A surface that mixes charged and nonpolar groups asks two things of a binder: it must cover the nonpolar side chains, and it must offer new partners to the charges it shields from water. The target here, a DUF5615 domain-containing protein, posed this problem with a largely helical site where phenylalanines lay among basic and acidic residues. All structures and outcomes below came from computational prediction rather than measurement, and real binding may differ.

Target sequence: MKLLLDENVDVRFKFRFENTIHEVFTVRDMEWNGIKNGKLLQLAAEKGFNAFLCVDKNLPYQQNLTTLALPVIVLNVHRNVLPSLKQLLPDLLVLLNQTLKNQVYIVG

Starting antibody Fv: VH: EVQLVESGGGLVKPGGSLKLSCAASGFTSDINTMSWVRQTPEKRLEWVAMIYSVKGSTYYPDSVKGRFTISRDNAKNTLYLQMSSLRSEDTAMYYCARKDGYTNREYWGQGTLVTVSS VL: DIQMTQSPASQSASLGESVTITCLASQTIDYILAWYQQKPGKSPQLLIYADDVLSDGVPSRFSGSGSGTKFSFKISSLQAEDFVSYYCQQDYNNRITFGGGTKLEIK

The predicted pose of the binder on its target:
């Protein structure tokens, strides 16, 4: 899958997908820093991304869930730090093996 | 099979200008970052310019901002560094480097020497 | 900008020994910290990225560790080819800085 990491996800998490089939880009890689979440999801869908990964539990509910432009995956961590994100990777990879719908998914 | 080849280095007087080129071949990713990094005679490594491929955003350290301009020609797969108002402290080996957007792979050329001297 | 203070500037060691090189950042780094090797007459080569991940083909005697402001690079069981120069590098907020380098010399 082609995955977009939100600005608030530790960028080093991108490199934990090394040796997987997934192509992971950050908001910085796409030069989309500062773009608001609604427009960000639309841009990601237009650029062929398959899912958006975030840590903000409120971000999906700031959107109209019936009109999500692509799947949104919330990385549910108690601390937004790389070690906590790494613990979610096995469950995240299981989810990513499925065909995803344009809805909110929670990992963690 | 990927390759980066720098050219355009040489001897130039202080206050002069020079344009460096970096020819890229064998790369398949259209989402990438390219950079110029220089190594001084004292062996210090200094980043001097960076450009993204998606929107073409550019970044420079204060030491060269306003004097150096990075650009790219995607049709020719070539990166440029336009240098002006050159100073003796700009004397260095200039390397072209490329990082593809989703991998840990990073590629460097062999460098081109710039000497700024009276 | 983040200053990277790398130490030592040079280090002598014998084959089979272990060495540690340190980089101190002037503020906490929440982005990629990398370690490069540079052989004489060659461009730098990436050895370690994202603090502790070995680049492809890098022998396991090389390791990285640390977080926040203090980062370490270790070579265990030094080989003849390891007596070259090493640099740390950070890339926070699109403003790359390098450590001053460490030249490793054989006794």
């Amino acid at each position: 899958m082609k995955l977009l990491l939100d600005e608030n996800v530790d960028v080093r998490f991108k490199f934990r997908f090394e040796n997987t089939i997934h192509e992971v880009f950050t908001v910085r890689d796409m030069e989309w820093n500062g773009i608001k979440n609604g427009k960000l999801l639309q841009l990601a869908a237009e650029k062929g991304f398959n899912a958006f990964l975030c840590v903000d539990k409120n971000l999906p509910y700031q959107q109209n869930l019936t009109t999500l432009a692509l799947p949104v995956i919330v990385l549910n961590v108690h601390r937004n730090v790389l070690p906590s994100l790494k613990q979610l990777l096995p469950d995240l990879l299981v989810l990513l093996n499925q065909t995803l719908k344009n809805q909110v998914y929670i990992v963690g | 099979e990927v390759q980066l080849v720098e050219s355009g280095g040489g001897l130039v007087k202080p206050g002069g200008s020079l344009k460096l080129s970096c020819a890229a071949s064998g790369f398949t990713s259209d989402i990438n970052t390219m950079s110029w990094v220089r190594q001084t005679p004292e062996k210090r490594l200094e980043w001097v310019a960076m450009i993204y491929s998606v929107k073409g955003s550019t970044y420079y350290p204060d030491s060269v901002k306003g004097r150096f301009t990075i650009s790219r020609d995607n049709a020719k797969n070539t990166l440029y560094l336009q240098m002006s108002s050159l100073r003796s402290e700009d004397t260095a080996m200039y390397y072209c480097a490329r990082k593809d957007g989703y991998t840990n792979r990073e590629y460097w050329g062999q460098g081109t020497l710039v000497t700024v001297s009276s | 900008d983040i200053q990277m203070t790398q130490s030592p500037a040079s280090q002598s060691a014998s084959l089979g020994e272990s060495v540690t090189i340190t980089c101190l950042a002037s503020q906490t780094i929440d982005y990629i910290l990398a370690w490069y090797q540079q052989k004489p007459g060659k461009s730098p080569q990436l050895l370690i990225y994202a603090d502790d991940v070995l680049s492809d083909g890098v022998p396991s005697r090389f390791s990285g560790s640390g977080s926040g402001t203090k980062f370490s690079f270790k070579i265990s069981s030094l080989q003849a080819e390891d007596f070259v120069s090493y640099y740390c590098q950070q890339d926070y907020n699109n403003r790359i800085t390098f450590g001053g380098g460490t030249k490793l010399e054989i006794k």

Binder residues are marked HC (heavy chain) or LC (light chain), and unmarked residues belong to the target. Numbering is sequential along each chain.

In the starting model, the second HC loop gathered around target Glu31, while the third reached Lys14, Glu23 and Phe25. The light chain covered Phe15 and paired three aspartates with Arg12, Arg16 and Arg28. Each variant was built on the running best and compared with it, and only predicted improvements were kept.

Variant LC Ile32→Tyr + LC Tyr92→Gly behaved in the prediction as an improved binder and became the running best. LC Ile32 had rested against Phe15, whereas the tyrosine reached both Phe15 and Arg12, plausibly because a broad ring suits aromatic and guanidinium neighbours alike. LC Tyr92 had made no steady contact, and the glycine only grazed Arg28. LC Tyr31 lost its hydrogen bond to Arg28. Neither mutation could be credited alone.

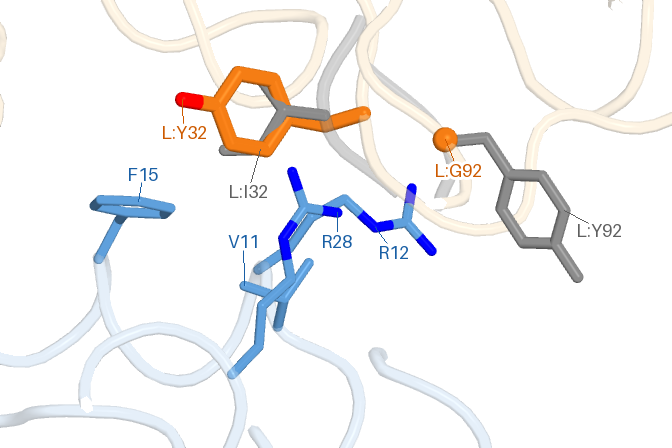
LC Ile32→Tyr + LC Tyr92→Gly, with old side chains in gray, new in orange, and target Val11, Arg12, Phe15 and Arg28 in blue. Dashes in these pictures mark polar contacts in a single prediction; the text goes by what most predictions agree on, which may be fewer bonds.

When edited by LC Tyr31→Glu + LC Asn94→Thr, the antibody was expected to bind much less strongly. LC Tyr31 had lain against Val11 and Arg28, and LC Asn94 had hydrogen-bonded to Arg28. The variant could not be placed reliably on the target, so lost aromatic packing and the shorter reach of threonine remained only possible causes.

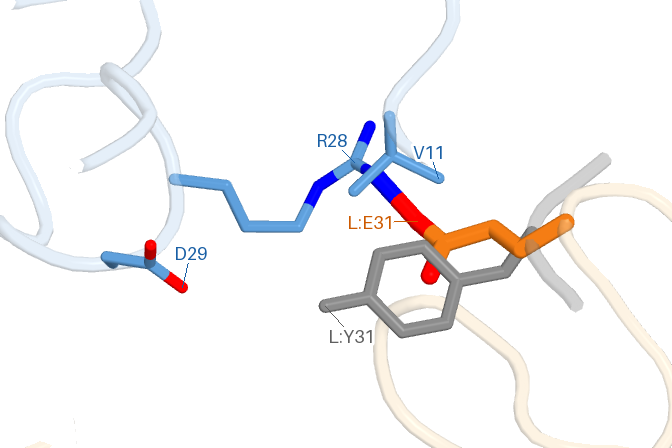
LC Tyr31→Glu beside target Val11, Arg28 and Asp29.

For LC Asp51→Asn + LC Asp91→Glu, predicted affinity fell sharply, and no dependable complex emerged. These aspartates had formed salt bridges with Arg12 and Arg28, respectively. Although both mutations were conservative, the first removed a charge and the second moved one outward by a methylene group, and either can spoil an ion pair.

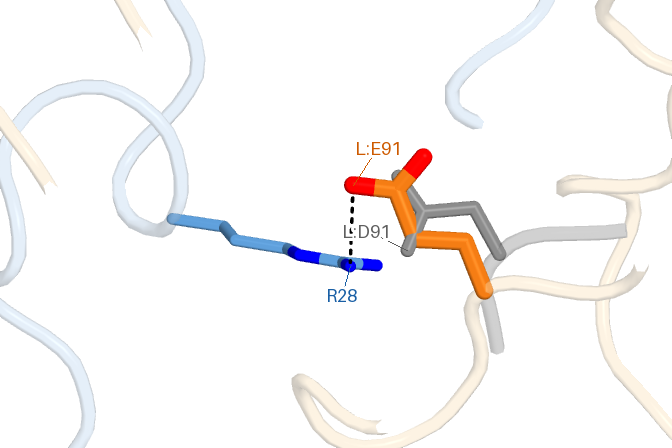
LC Asp91→Glu beside target Arg28.

HC Tyr52→Glu + HC Lys55→Arg seemed to hurt modelled binding severely. HC Tyr52 had hydrogen-bonded to Arg28 and touched Glu31, while HC Lys55 had hydrogen-bonded to Glu31. The new arrangement was uncertain, but a carboxylate introduced beside Glu31 may have been repelled.

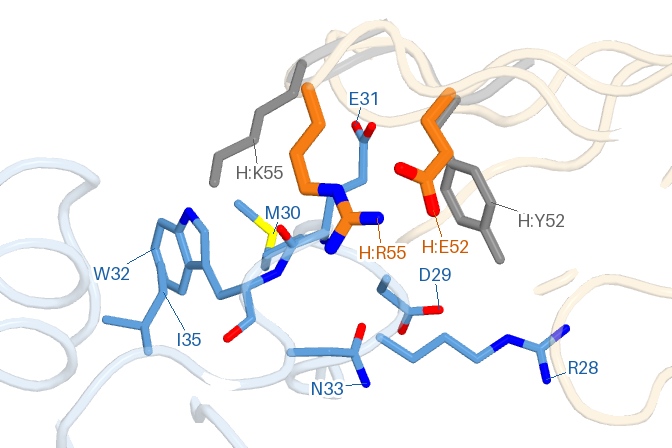
HC Tyr52→Glu + HC Lys55→Arg, laid onto the earlier pose near target Arg28, Asp29, Met30, Glu31 and Trp32.

As a variant of the running best, HC Ile31→Ala + LC Tyr49→Trp was predicted to be a far weaker binder, with no well-defined placement. HC Ile31 had covered Phe25 and Met30, and the framework residue LC Tyr49 had touched Phe15 and hydrogen-bonded to Glu18. Alanine offered less nonpolar surface and tryptophan lacked the hydroxyl, so either could have been responsible.

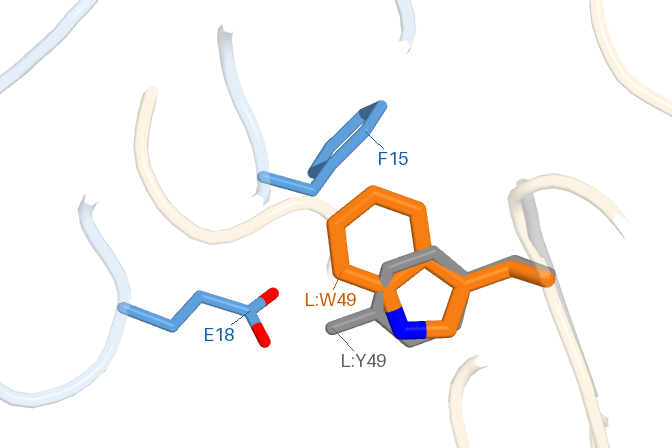
LC Tyr49→Trp, laid onto the earlier pose near target Phe15 and Glu18.

The computed consequence of HC Ser53→Pro + LC Gly92→Leu for complex formation was a large loss. The original residues had only brushed Glu31 and Arg28, respectively, and the variant's placement was doubtful, so contacts did not explain the result. Adding a proline or removing a glycine restricts the backbone, which may have reshaped a loop.

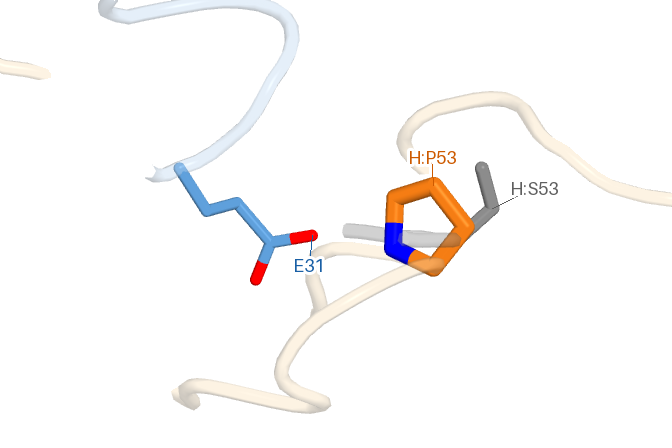
HC Ser53→Pro, laid onto the earlier pose near target Glu31.

Variant LC Asp51→Ala + LC Asn94→Lys behaved as a badly compromised binder in the prediction, and its position was unresolved. Alanine could not keep the salt bridge to Arg12, and lysine put a positive charge where asparagine had hydrogen-bonded to Arg28. Lost attraction and new repulsion were both plausible.

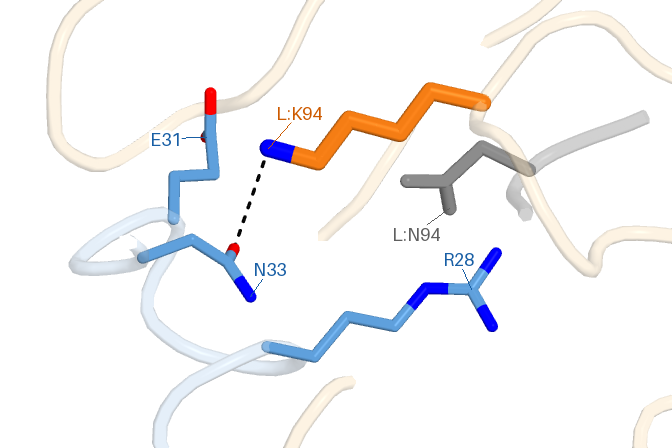
LC Asn94→Lys beside target Arg28, Glu31 and Asn33.

With HC Lys55→His + LC Asp52→Phe, the antibody was expected to bind far less strongly. HC Lys55 had hydrogen-bonded to Glu31, and LC Asp52 had paired with Arg16. No reliable structure resulted, but phenylalanine may have left that arginine without a countercharge.

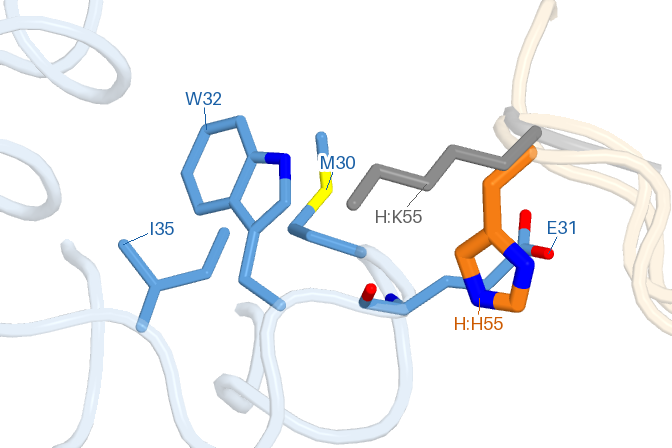
HC Lys55→His, laid onto the earlier pose near target Met30, Glu31, Trp32 and Ile35.

For LC Ala50→Tyr + LC Val53→Ile, predicted affinity dropped steeply, and the complex was poorly defined. In the second LC loop, LC Ala50 had sat against Phe15, while LC Val53 had lain at the fringe near Arg16 and Glu18. Replacing a methyl group with a large aromatic side chain may have crowded Phe15.

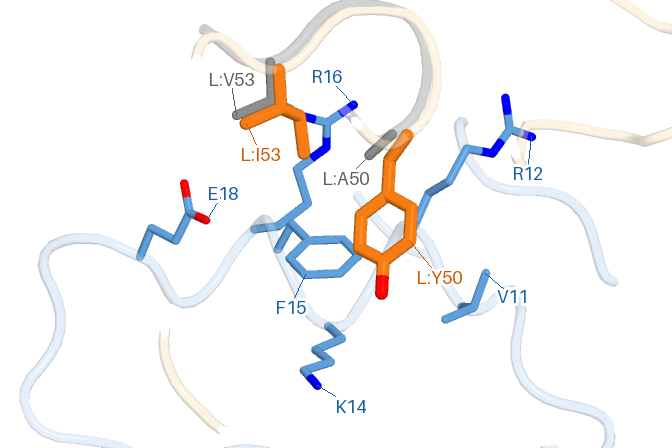
LC Ala50→Tyr + LC Val53→Ile, laid onto the earlier pose near target Arg12, Phe15, Arg16 and Glu18.

HC Tyr102→Gln + LC Gly92→Phe seemed to hurt modelled binding. Glutamine still lay against Glu23 and Phe25, as tyrosine had, and LC Phe92 gained a backbone hydrogen bond to Arg28. However, LC Tyr31 exchanged Val11 and Arg28 for Asp10 and Arg12, and HC Ser57 no longer rested on Glu31. These rearrangements may have outweighed the new bond.

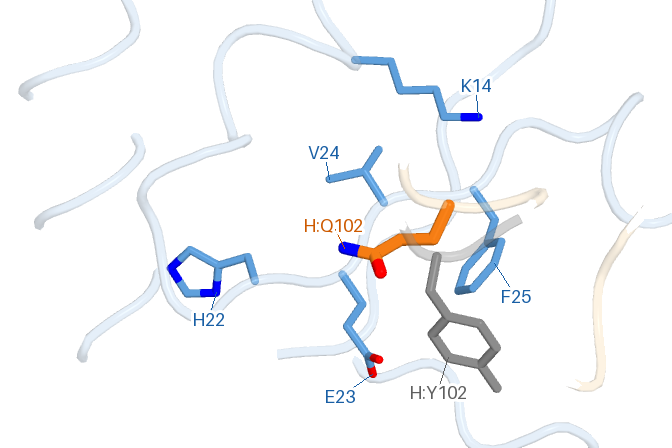
HC Tyr102→Gln beside target Lys14, Glu23, Val24 and Phe25.

The single mutation HC Gly101→Leu gave a stronger predicted binder and was carried forward. This residue, in the third HC loop, kept its backbone hydrogen bond to Lys14, and the new side chain pressed against Asp29. The added surface probably accounted for the gain, which came although HC Ser57 lost its packing against Glu31.

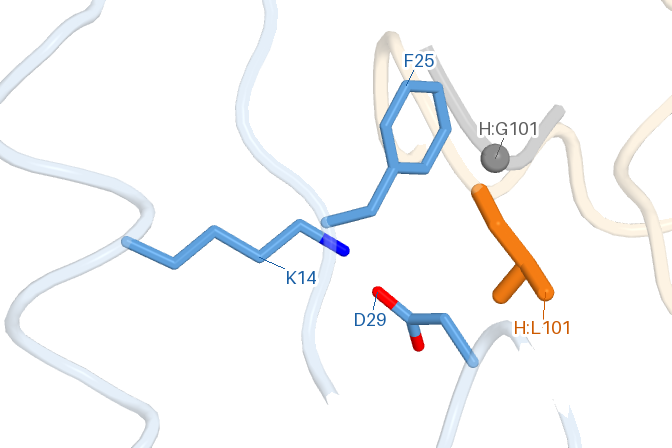
HC Gly101→Leu beside target Lys14, Phe25 and Asp29.

LC Ala50→Gln brought a large loss in computed complex formation. In the running best, alanine touched both Arg12 and Phe15, whereas glutamine kept only Phe15. Despite some new contacts elsewhere, LC Tyr32 left Arg12, LC Tyr31 left Arg28, and HC Gly56 lost its backbone hydrogen bond to Glu31. Together with the earlier tyrosine variant, this suggested room for only a small side chain.

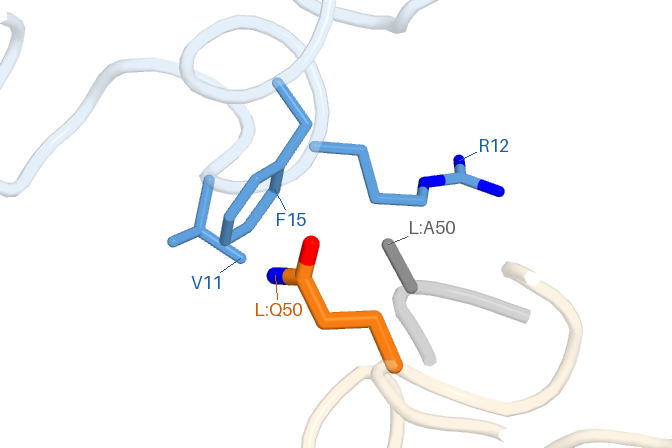
LC Ala50→Gln beside target Val11, Arg12 and Phe15.

Variant LC Asp91→Tyr was modelled as a severely compromised binder. The backbone hydrogen bond from this third-loop residue to Arg28 survived, but the salt bridge disappeared, and LC Tyr31 again shifted from Val11 and Arg28 to Asp10 and Arg12. Because the mutation was made alone, it pointed to the carboxylate as an anchor for Arg28.

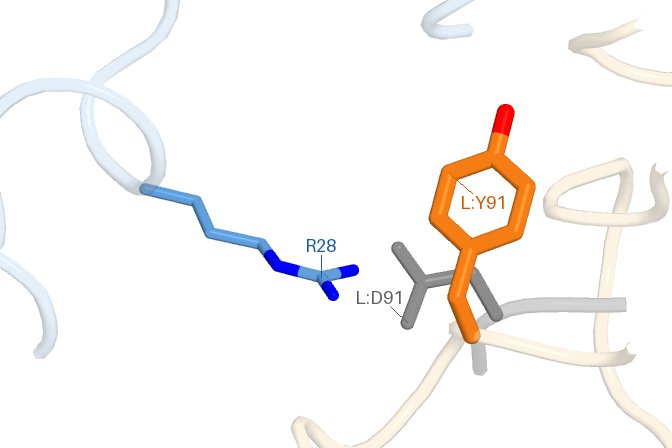
LC Asp91→Tyr beside target Arg28.

When edited by HC Lys55→Leu + HC Tyr102→Lys, the antibody was expected to bind more strongly, and it became the running best. Leucine preserved the backbone hydrogen bond and packing at Glu31, suggesting that no charge was needed there, and HC Ser57 settled against Glu31 again. HC Lys102 kept the contacts with Glu23 and Phe25 and added a salt bridge to Glu23, which neither tyrosine nor glutamine could form. That ion pair was a plausible contributor, though neither mutation was tested alone.

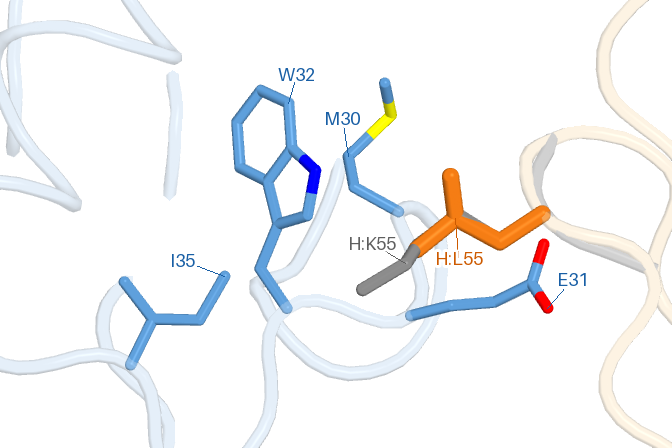
HC Lys55→Leu beside target Met30, Glu31, Trp32 and Ile35.

For HC Leu55→Phe + LC Asn94→Arg, predicted affinity fell greatly. Phenylalanine kept the Glu31 contacts and also reached Trp32, but HC Gly56 lost its hydrogen bond to Glu31 and HC Ser57 its packing there. LC Arg94 hydrogen-bonded to Asn33 and the backbone of Arg28, yet brought its positive charge close to that arginine. Repulsion, a disturbed HC loop, or both may have been responsible.

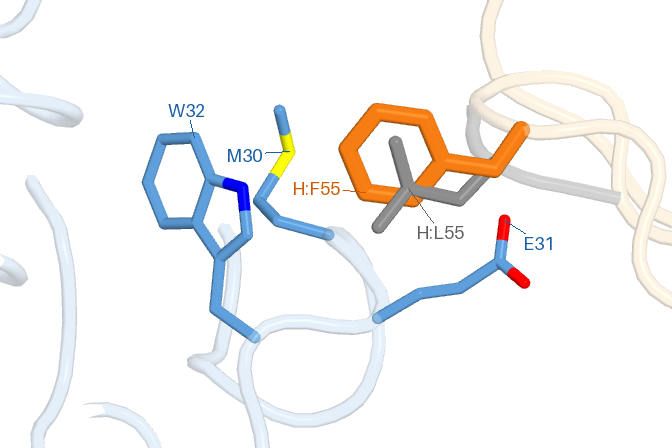
HC Leu55→Phe beside target Met30, Glu31 and Trp32.

The best design overall carried LC Ile32→Tyr + LC Tyr92→Gly + HC Gly101→Leu + HC Lys55→Leu + HC Tyr102→Lys. It was predicted to bind far better than the starting antibody, with a confidently modelled interface.

Final antibody Fv: VH: EVQLVESGGGLVKPGGSLKLSCAASGFTSDINTMSWVRQTPEKRLEWVAMIYSVLGSTYYPDSVKGRFTISRDNAKNTLYLQMSSLRSEDTAMYYCARKDLKTNREYWGQGTLVTVSS VL: DIQMTQSPASQSASLGESVTITCLASQTIDYYLAWYQQKPGKSPQLLIYADDVLSDGVPSRFSGSGSGTKFSFKISSLQAEDFVSYYCQQDGNNRITFGGGTKLEIK

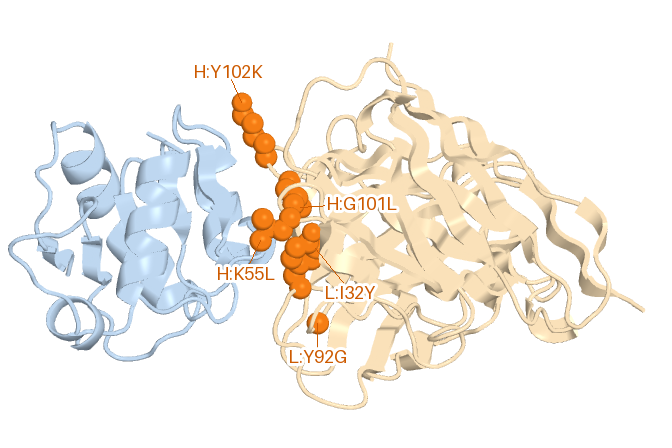
The whole final complex, with the target pale blue, the binder pale orange, and side chains that differ from the start as orange spheres.

The predictions favored a binder that answered the target's charges, with aspartates at LC 51, 52 and 91 opposite Arg12, Arg16 and Arg28, and lysine at HC 102 opposite Glu23. Neutral hydrogen-bonding residues, HC Tyr52 and LC Asn94, also engaged Arg28, while the backbone of HC 54 to 57 held Glu31. For packing, they favored tyrosines at LC 31, 32 and 49 over Val11, Arg12 and Phe15, with aliphatic side chains at HC 31 against Phe25 and Met30 and at HC 101 against Asp29. They most clearly disfavored enlarging LC Ala50 or removing the carboxylate of LC Asp91. On the weaker evidence of paired mutations, they also disfavored neutralizing the other two aspartates, placing bulk at LC 92, and introducing a negative charge at HC 52 or a positive one at LC 94.